Minibinder variants against a bacterial phage-related protein

The target was a phage-related protein from bacteria, with this sequence: MSYELEYFHPRIQKEIADWPKTIRMDYARLVELLLEFGADLKMPHSKAMGDGLFELRAKGKEGIGRAFFCFMKGKRIVILHTFIKKTQTTPQRELDKARQRMKEVINAKE

The starting minibinder was: MTEEEFLFVMSLDDYVDDLADEVLRYYNKIKDDPKVSEEDKKFVKSIHQDLEKIKEIFHQMIADYLEEKEKERKKKKENQ

Backbone model:
């Protein structure tokens, strides 16, 4: 039985739909693998960020779309935060946002 | 390119991306430090720029592979 994909907020799914085409193609490939393999999915397909946070890096001609996610009970995967990485920025603010959202999802599991 | 080569390029891109972030963090630490020469600041910035250029090459290779695989997938469906 495969995993189910959820989004922290519907806006995230809309944001991904606006990603450049080749990044969206790679994201779709990675999500397909993630839903099939779940927690067994490893590098280079997913990266453990510590404390239960994971990351997909969807790569395309225009750059990298990064999607942070966590696992929840019942084979559920929640996409917490996404962004297109820019060359002049480091991702610390985006990582902090993903960790905050993970805490909210875990605390609201009921 | 083969699937094995594709996965290798994906892995290398991850390492280069992380390294570029570390170099950028260091640049941001020194860029306003009067004890660091402007020549050293420019050198660190140039290293970051070179890493980003390497990523562009990898991303083009990745994009080409994904587009080719999508074309193959669509042809299989049409022929079935």
């Amino acid at each position: 039985m495969s995993y189910e994909l959820e989004y922290f907020h519907p806006r995230i799914q809309k944001e991904i739909a606006d990603w450049p085409k080749t990044i969206r193609m790679d994201y779709a490939r990675l999500v397909e693998l993630l839903l099939e393999f779940g927690a067994d999915l490893k590098m280079p397909h997913s990266k453990a960020m510590g404390d239960g946070l994971f990351e997909l890096r969807a790569k395309g001609k225009e750059g990298i779309g990064r999607a942070f996610f966590c696992f929840m009970k019942g084979k559920r995967i929640v996409i917490l935060h996404t962004f297109i990485k820019k060359t002049q920025t480091t991702p610390q603010r985006e990582l902090d946002k993903a960790r905050q959202r993970m805490k909210e999802v875990i605390n609201a599991k009921e | 390119m083969t699937e094995e080569e594709f996965l290798f390029v994906m892995s290398l891109d991850d390492y280069v991306d992380d390294l570029a972030d570390e170099v950028l963090r260091y640049y941001n630490k020194i860029k306003d430090d009067p004890k660091v020469s402007e020549e050293d600041k420019k050198f660190v910035k140039s290293i970051h720029q070179d890493l980003e250029k390497i990523k562009e090459i990898f991303h083009q290779m990745i994009a080409d592979y994904l587009e080719e695989k999508e074309k193959e997938r669509k042809k299989k469906k049409e022929n079935q």

All structures and binding effects described here were computed with a model, not measured.

We began with L7Q+Y15R, in the binder's first helix. L7 rested against target P44, while Y15 only grazed target M43. The predicted effect was negative, and the starting design remained the incumbent, the best design so far. The mutant could not be placed reliably on the target. Losing nonpolar surface near the proline may have hurt, but the mutations were not tested separately.

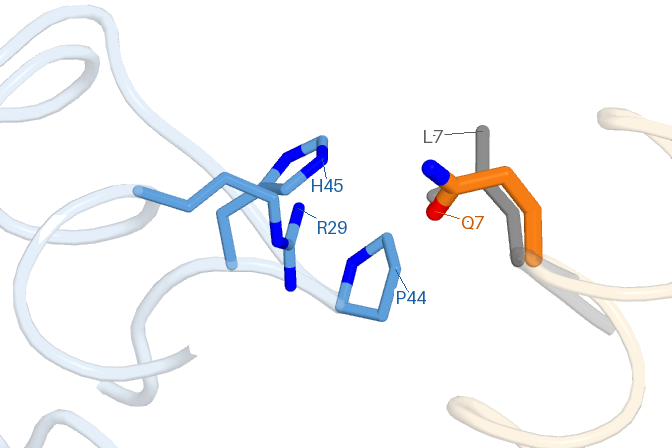
L7Q near target R29, P44 and H45, with the old side chain in gray, the new one in orange and target residues in blue. In every panel, a dashed line is a polar contact in that particular model; the discussion ignores those that don't recur across predictions.

In the second helix, E52Q removed the charge from a glutamate that lay against target T87. Predicted binding was reduced, and no dependable bound structure emerged. Glutamine is about the same size, so that packing contact does not explain the loss.

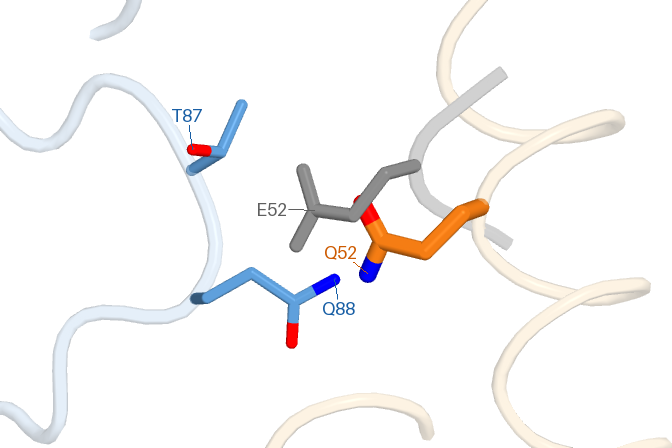
E52Q beside target T87 and Q88.

R25M replaced a first-helix arginine that just reached target T90. Predicted binding was essentially unchanged, so the arginine stayed. The methionine settled against T90, and binder D21 gained a salt bridge to target R66, but neither brought a clear advantage.

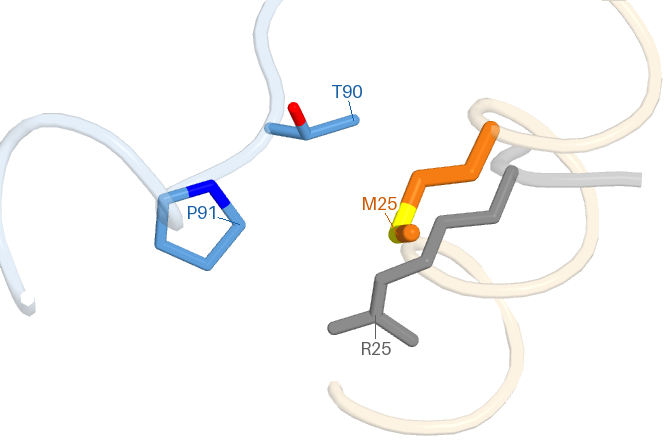
R25M with target T90 and P91.

D13E+H59K altered both helices where they met target K59. Binder D13 lay against that lysine and formed a salt bridge with it, while binder H59 touched target K59, G63 and I64. The pair was predicted to destabilize the complex severely and was dropped. The binding mode became uncertain. Perhaps the new lysine was repelled by the target's, or the longer glutamate fitted poorly.

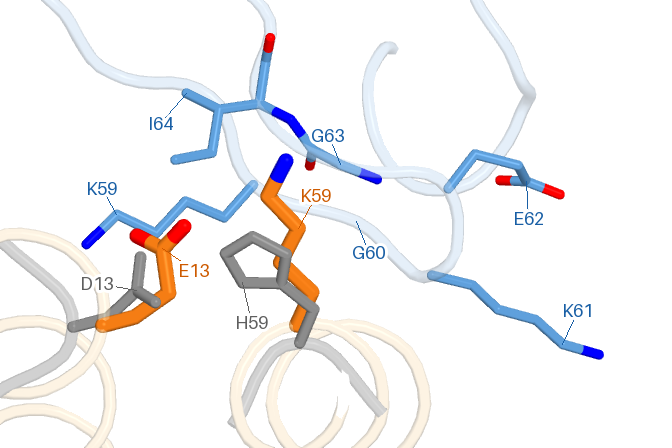
D13E+H59K laid onto the incumbent's pose, by the target stretch from K59 to I64.

Next came D14N, at a first-helix aspartate that formed salt bridges with target R57 and K59. The predicted effect was positive, and this mutant became the incumbent. The asparagine hydrogen-bonded to the backbone of target P44 and to K59, and made a backbone hydrogen bond with R57. Elsewhere, binder D21 paired with target R66, and binder E67 met target M25. An amide can both donate and accept hydrogen bonds, which probably suited this site better than a carboxylate that can only accept them.

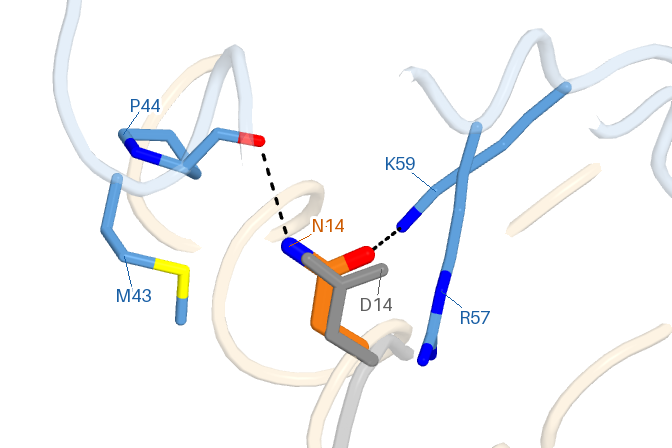
D14N among target M43, P44, R57 and K59.

F6I+L66A shrank a hydrophobic side chain in each helix. F6 had leaned on target R29, and L66 on target D26. Predicted binding was reduced, and neither mutation was kept. The isoleucine found no lasting partner, the alanine only brushed target M25, and binder M10 no longer packed against target K59. The smaller residues probably gave up contact without offering a polar interaction in return.

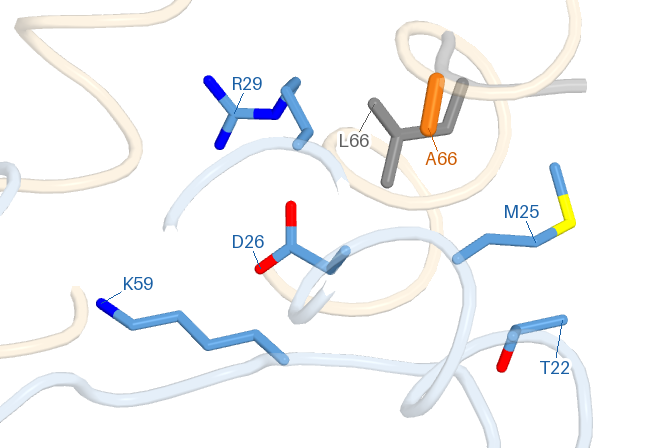
L66A with target T22, M25, D26, R29 and K59.

With K45Q, the change fell on a second-helix lysine that hydrogen-bonded to target Q88. The predicted effect was neutral, leaving the incumbent in place. The glutamine made no persistent contact with the target, suggesting that the original bond had been worth little.

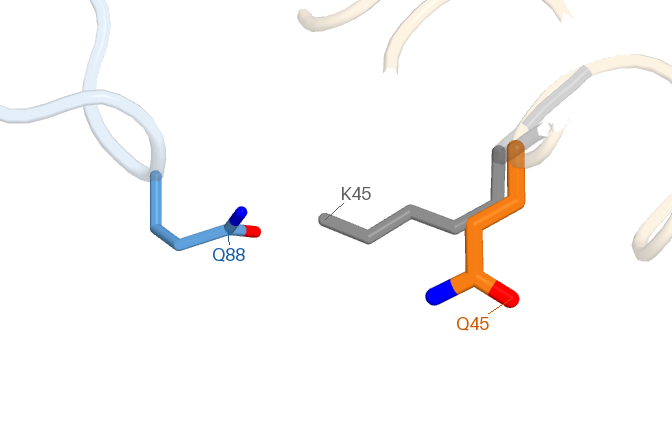
K45Q near target Q88.

S11M+D18A took us back to the first helix, where S11 lightly touched target P44 and D18 formed salt bridges with target K47 and R57. The predicted effect was strongly negative, and the mutant, which had no reliable bound arrangement, was set aside. Removing the acid from those basic partners is a plausible cause, although the bulkier methionine may also have interfered.

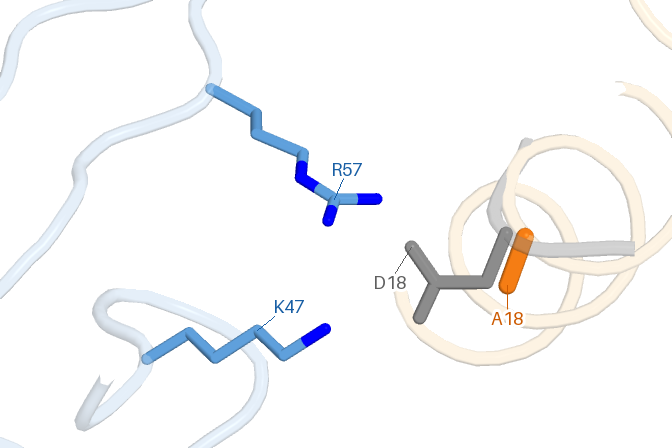
D18A laid onto the incumbent's pose, with target K47 and R57.

In N14Y+L24Q, one mutation replaced the asparagine bonded to target P44, R57 and K59. The other replaced a leucine, farther along the first helix, that nestled against target loop residues Q88, T89 and T90. Predicted binding was greatly reduced, and the incumbent stood. No trustworthy contacts could be read. Tyrosine may have been too large for the asparagine's site, while glutamine made a nonpolar contact polar.

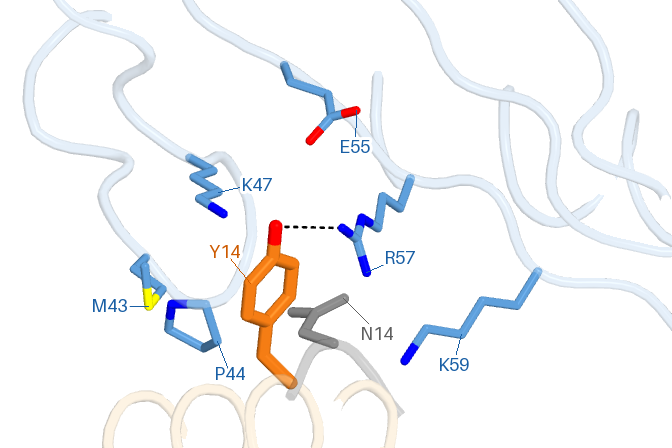
N14Y among target P44, K47, E55, R57 and K59.

D13Y+H48N changed the aspartate paired with target K59, along with a second-helix histidine that hydrogen-bonded to the backbone of target T87. This combination was predicted to destabilize the complex greatly and was not retained. The model found no convincing placement. An aromatic ring might have crowded the target lysine, or the shorter asparagine might have fallen short of the loop.

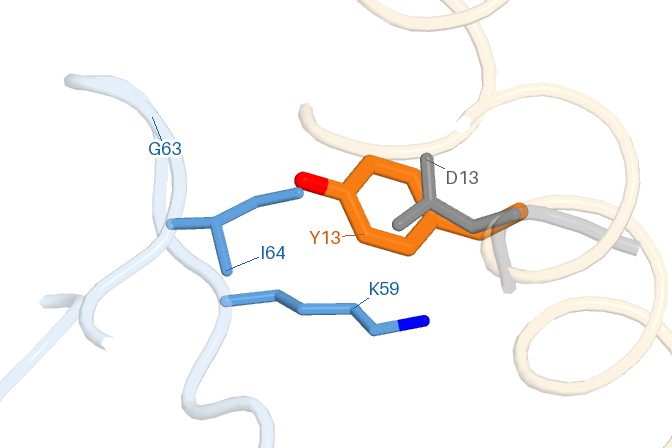
D13Y laid onto the incumbent's pose, near target K59, G63 and I64.

D21E+L24Q lengthened the first-helix acid that bridged to target R66 and K85, and replaced the leucine lying along target Q88 to T90. The predicted effect was negative, so both original residues stayed. The glutamate kept the salt bridges and added packing against target K85 and P91. The glutamine still touched Q88 and T90, but not T89. Since the acid's partners were preserved, I suspect the loss of hydrophobic character at binder position 24, though this mutant did not isolate it.

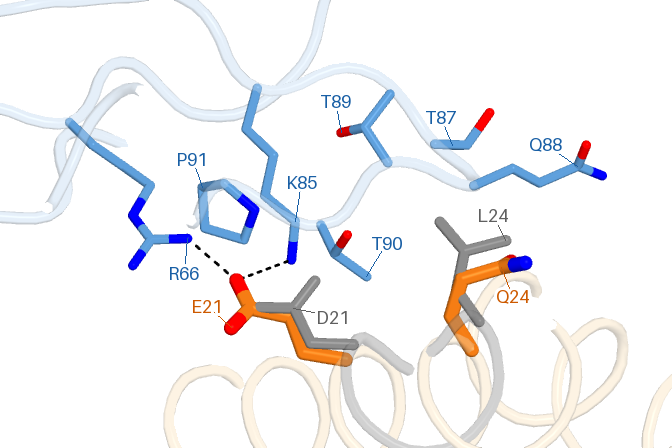
D21E+L24Q with target R66, K85 and the stretch from T87 to P91.

M10K+L66N put a polar residue in each helix. M10 had rested on target P44 and K59, with a backbone hydrogen bond to the latter, and L66 had sat against target D26. Predicted binding was improved, and both mutations joined D14N in the incumbent. The lysine formed a salt bridge with D26 while keeping the P44 contact and the backbone bond, and the asparagine hydrogen-bonded to D26 as well. Binder R73 gained a salt bridge to target E32, while binder F6 left target R29. The likely benefit was giving the target's aspartate polar partners, though neither mutation can be credited alone.

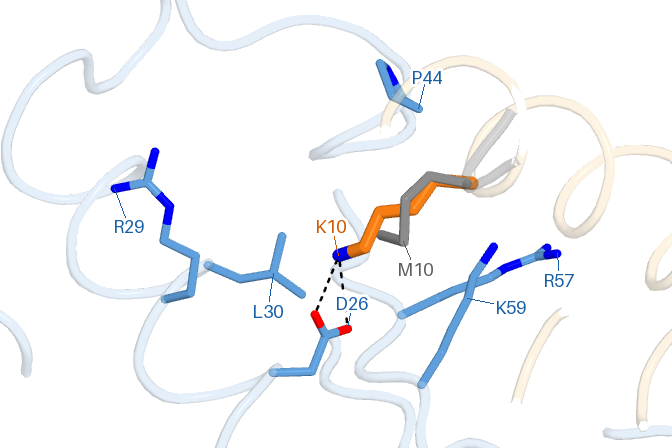
M10K among target D26, R29, L30, P44, R57 and K59.

Toward the end of the second helix, E67V+E70F made two glutamates hydrophobic. Both had touched target M25, and E67 also paired with target K61. The mutant was predicted to destabilize the complex and was discarded. Both new residues still met M25, but valine could not keep the salt bridge. The first helix gained contacts from F6, S11 and D17 to target R29, P44 and R66, respectively, yet lost L7's packing and the backbone hydrogen bonds at K10 and N14. The binder may have shifted into a less favorable position.

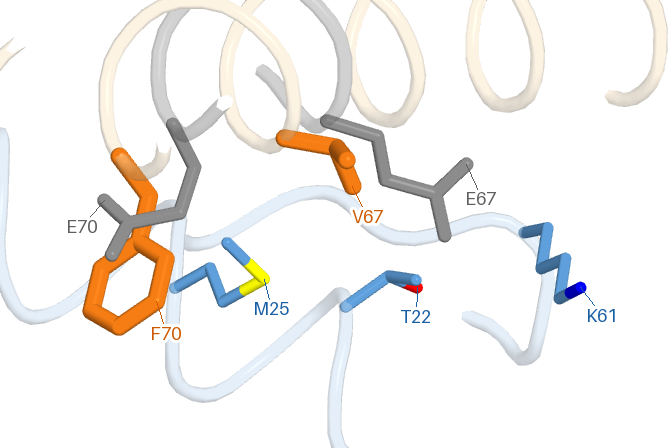
E67V+E70F near target T22, M25 and K61.

L24I exchanged the leucine on target Q88, T89 and T90 for its isomer. Predicted binding stayed about the same, and leucine was retained. The isoleucine packed only against Q88, while binder N28 bonded to that residue's backbone and binder H48 settled against target T87. Binder A63 lost its contact with target G60, and binder E67 its bridge to target K61. Hydrophobic character may have mattered more here than the exact loop contacts.

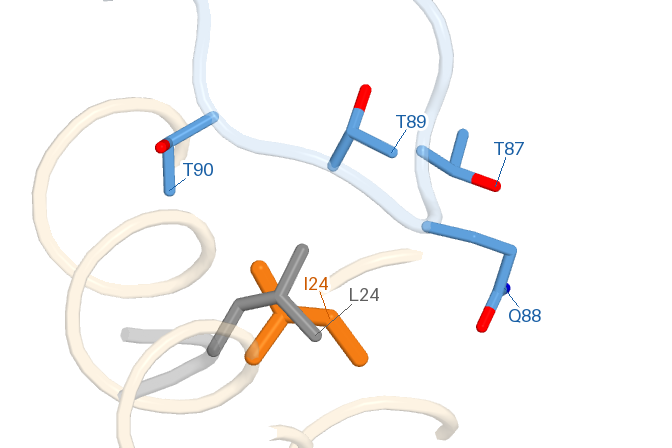
L24I beside target T87, Q88, T89 and T90.

E56K reversed the charge of a second-helix residue with no regular partner on the target. The predicted effect was neutral, and the mutation was not carried forward. The lysine also stayed clear of the target, which probably explains the tolerance. The bridge from binder E67 to target K61 disappeared again without evident cost.

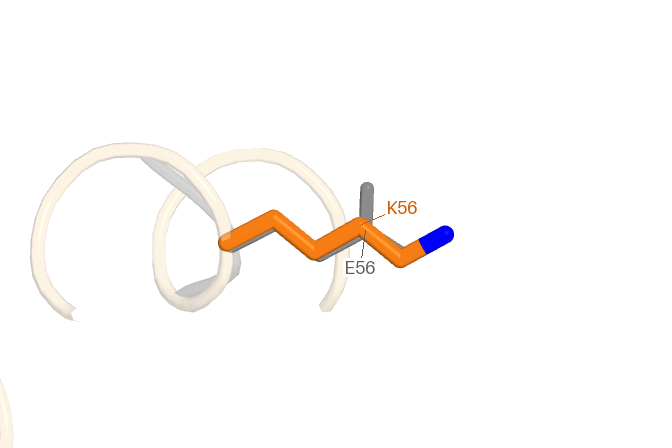
E56K, with no target residue close enough to be drawn.

D17Y replaced a first-helix aspartate that formed salt bridges with target R57 and K85 and lay against target I64 and K85. Predicted binding was sharply reduced, so the aspartate stayed. The mutant had no well-defined position on the target. Here a single mutation was responsible, probably because it put a bulky, uncharged ring where basic residues favored a small acid.

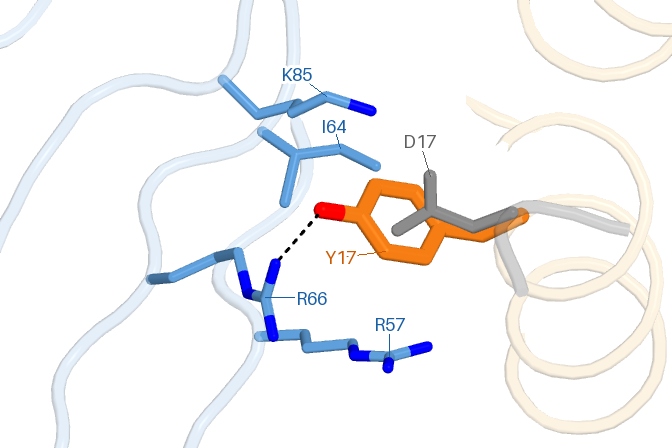
D17Y among target R57, I64, R66 and K85.

D13S+H59N returned to the aspartate paired with target K59 and the histidine lying against target K59, G63 and I64. The pair was predicted to stabilize the complex and entered the incumbent. The serine packed against target K59 and hydrogen-bonded to it, including through the backbone, whereas the asparagine only skimmed the region from K59 to I64. Binder D17 gained a salt bridge to target K59 but stopped packing against I64 and K85, and binder K10 lost its backbone bond. Smaller neutral residues may have let the target lysine settle among better partners, though their separate contributions are unknown.

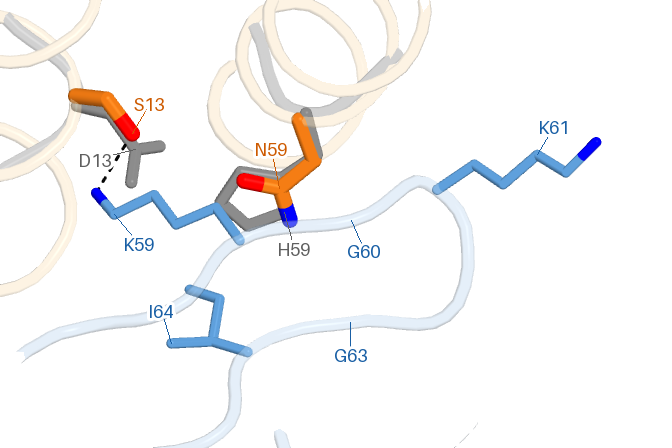
D13S+H59N with target K59, G60, K61, G63 and I64.

D18E+N66E extended the acid that bridged to target K47 and R57, and replaced the asparagine hydrogen-bonded to target D26. The predicted effect was strongly negative, and the incumbent was kept. No credible complex was obtained. A glutamate at binder position 66 would be expected to repel D26, and the extra length at position 18 may have disturbed its salt bridges.

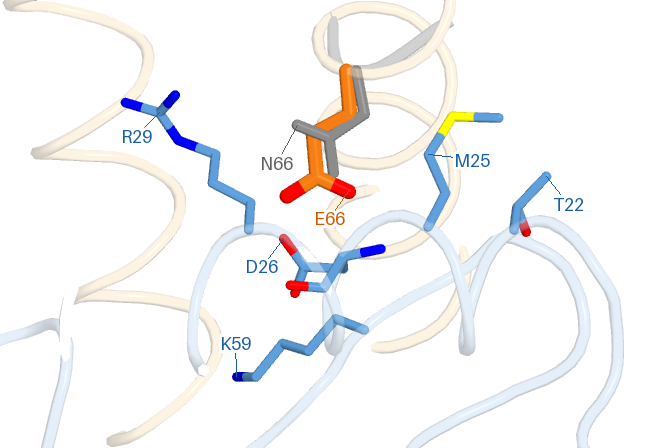
N66E laid onto the incumbent's pose, near target T22, M25, D26, R29 and K59.

The best design of the series therefore carried M10K+D13S+D14N+H59N+L66N. Its interface was modelled with confidence, and its predicted binding was greatly improved over the start.

Its sequence was: MTEEEFLFVKSLSNYVDDLADEVLRYYNKIKDDPKVSEEDKKFVKSIHQDLEKIKEIFNQMIADYNEEKEKERKKKKENQ

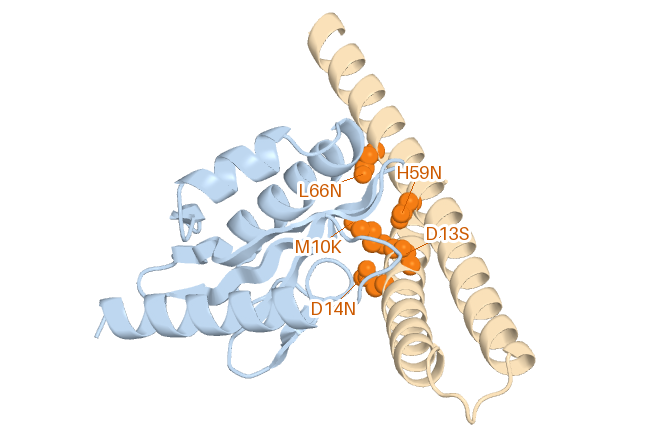
The whole final complex, with the target in pale blue, the binder in pale orange and the side chains that differ from the start as orange spheres.

So what did this target want from a binder? The predictions favored a row of short acids on the first helix, with D17, D18 and D21 facing the basic target residues K47, R57, K59, R66 and K85. The evidence was most direct for D17, since the others changed only in pairs. Yet a basic surface did not call for acid everywhere. Asparagine outranked aspartate at binder position 14, where it could bond to the target's backbone, and small neutral polar residues were favored together at positions 13 and 59, around target K59.

Near target D26, the predictions favored hydrogen-bond donors, with lysine at binder position 10 accompanied by asparagine at 66. Along the target loop from T87 to T90, they supported leucine or isoleucine at binder position 24 and keeping glutamate at 52, while positions 25, 45 and 56 tolerated the changes tried. They argued against tyrosine at binder position 17 and, less directly because the mutations came in pairs, against bulky rings at 13 and 14, lysine at 59, acid at 66, and hydrophobic replacements for the glutamates at 67 and 70.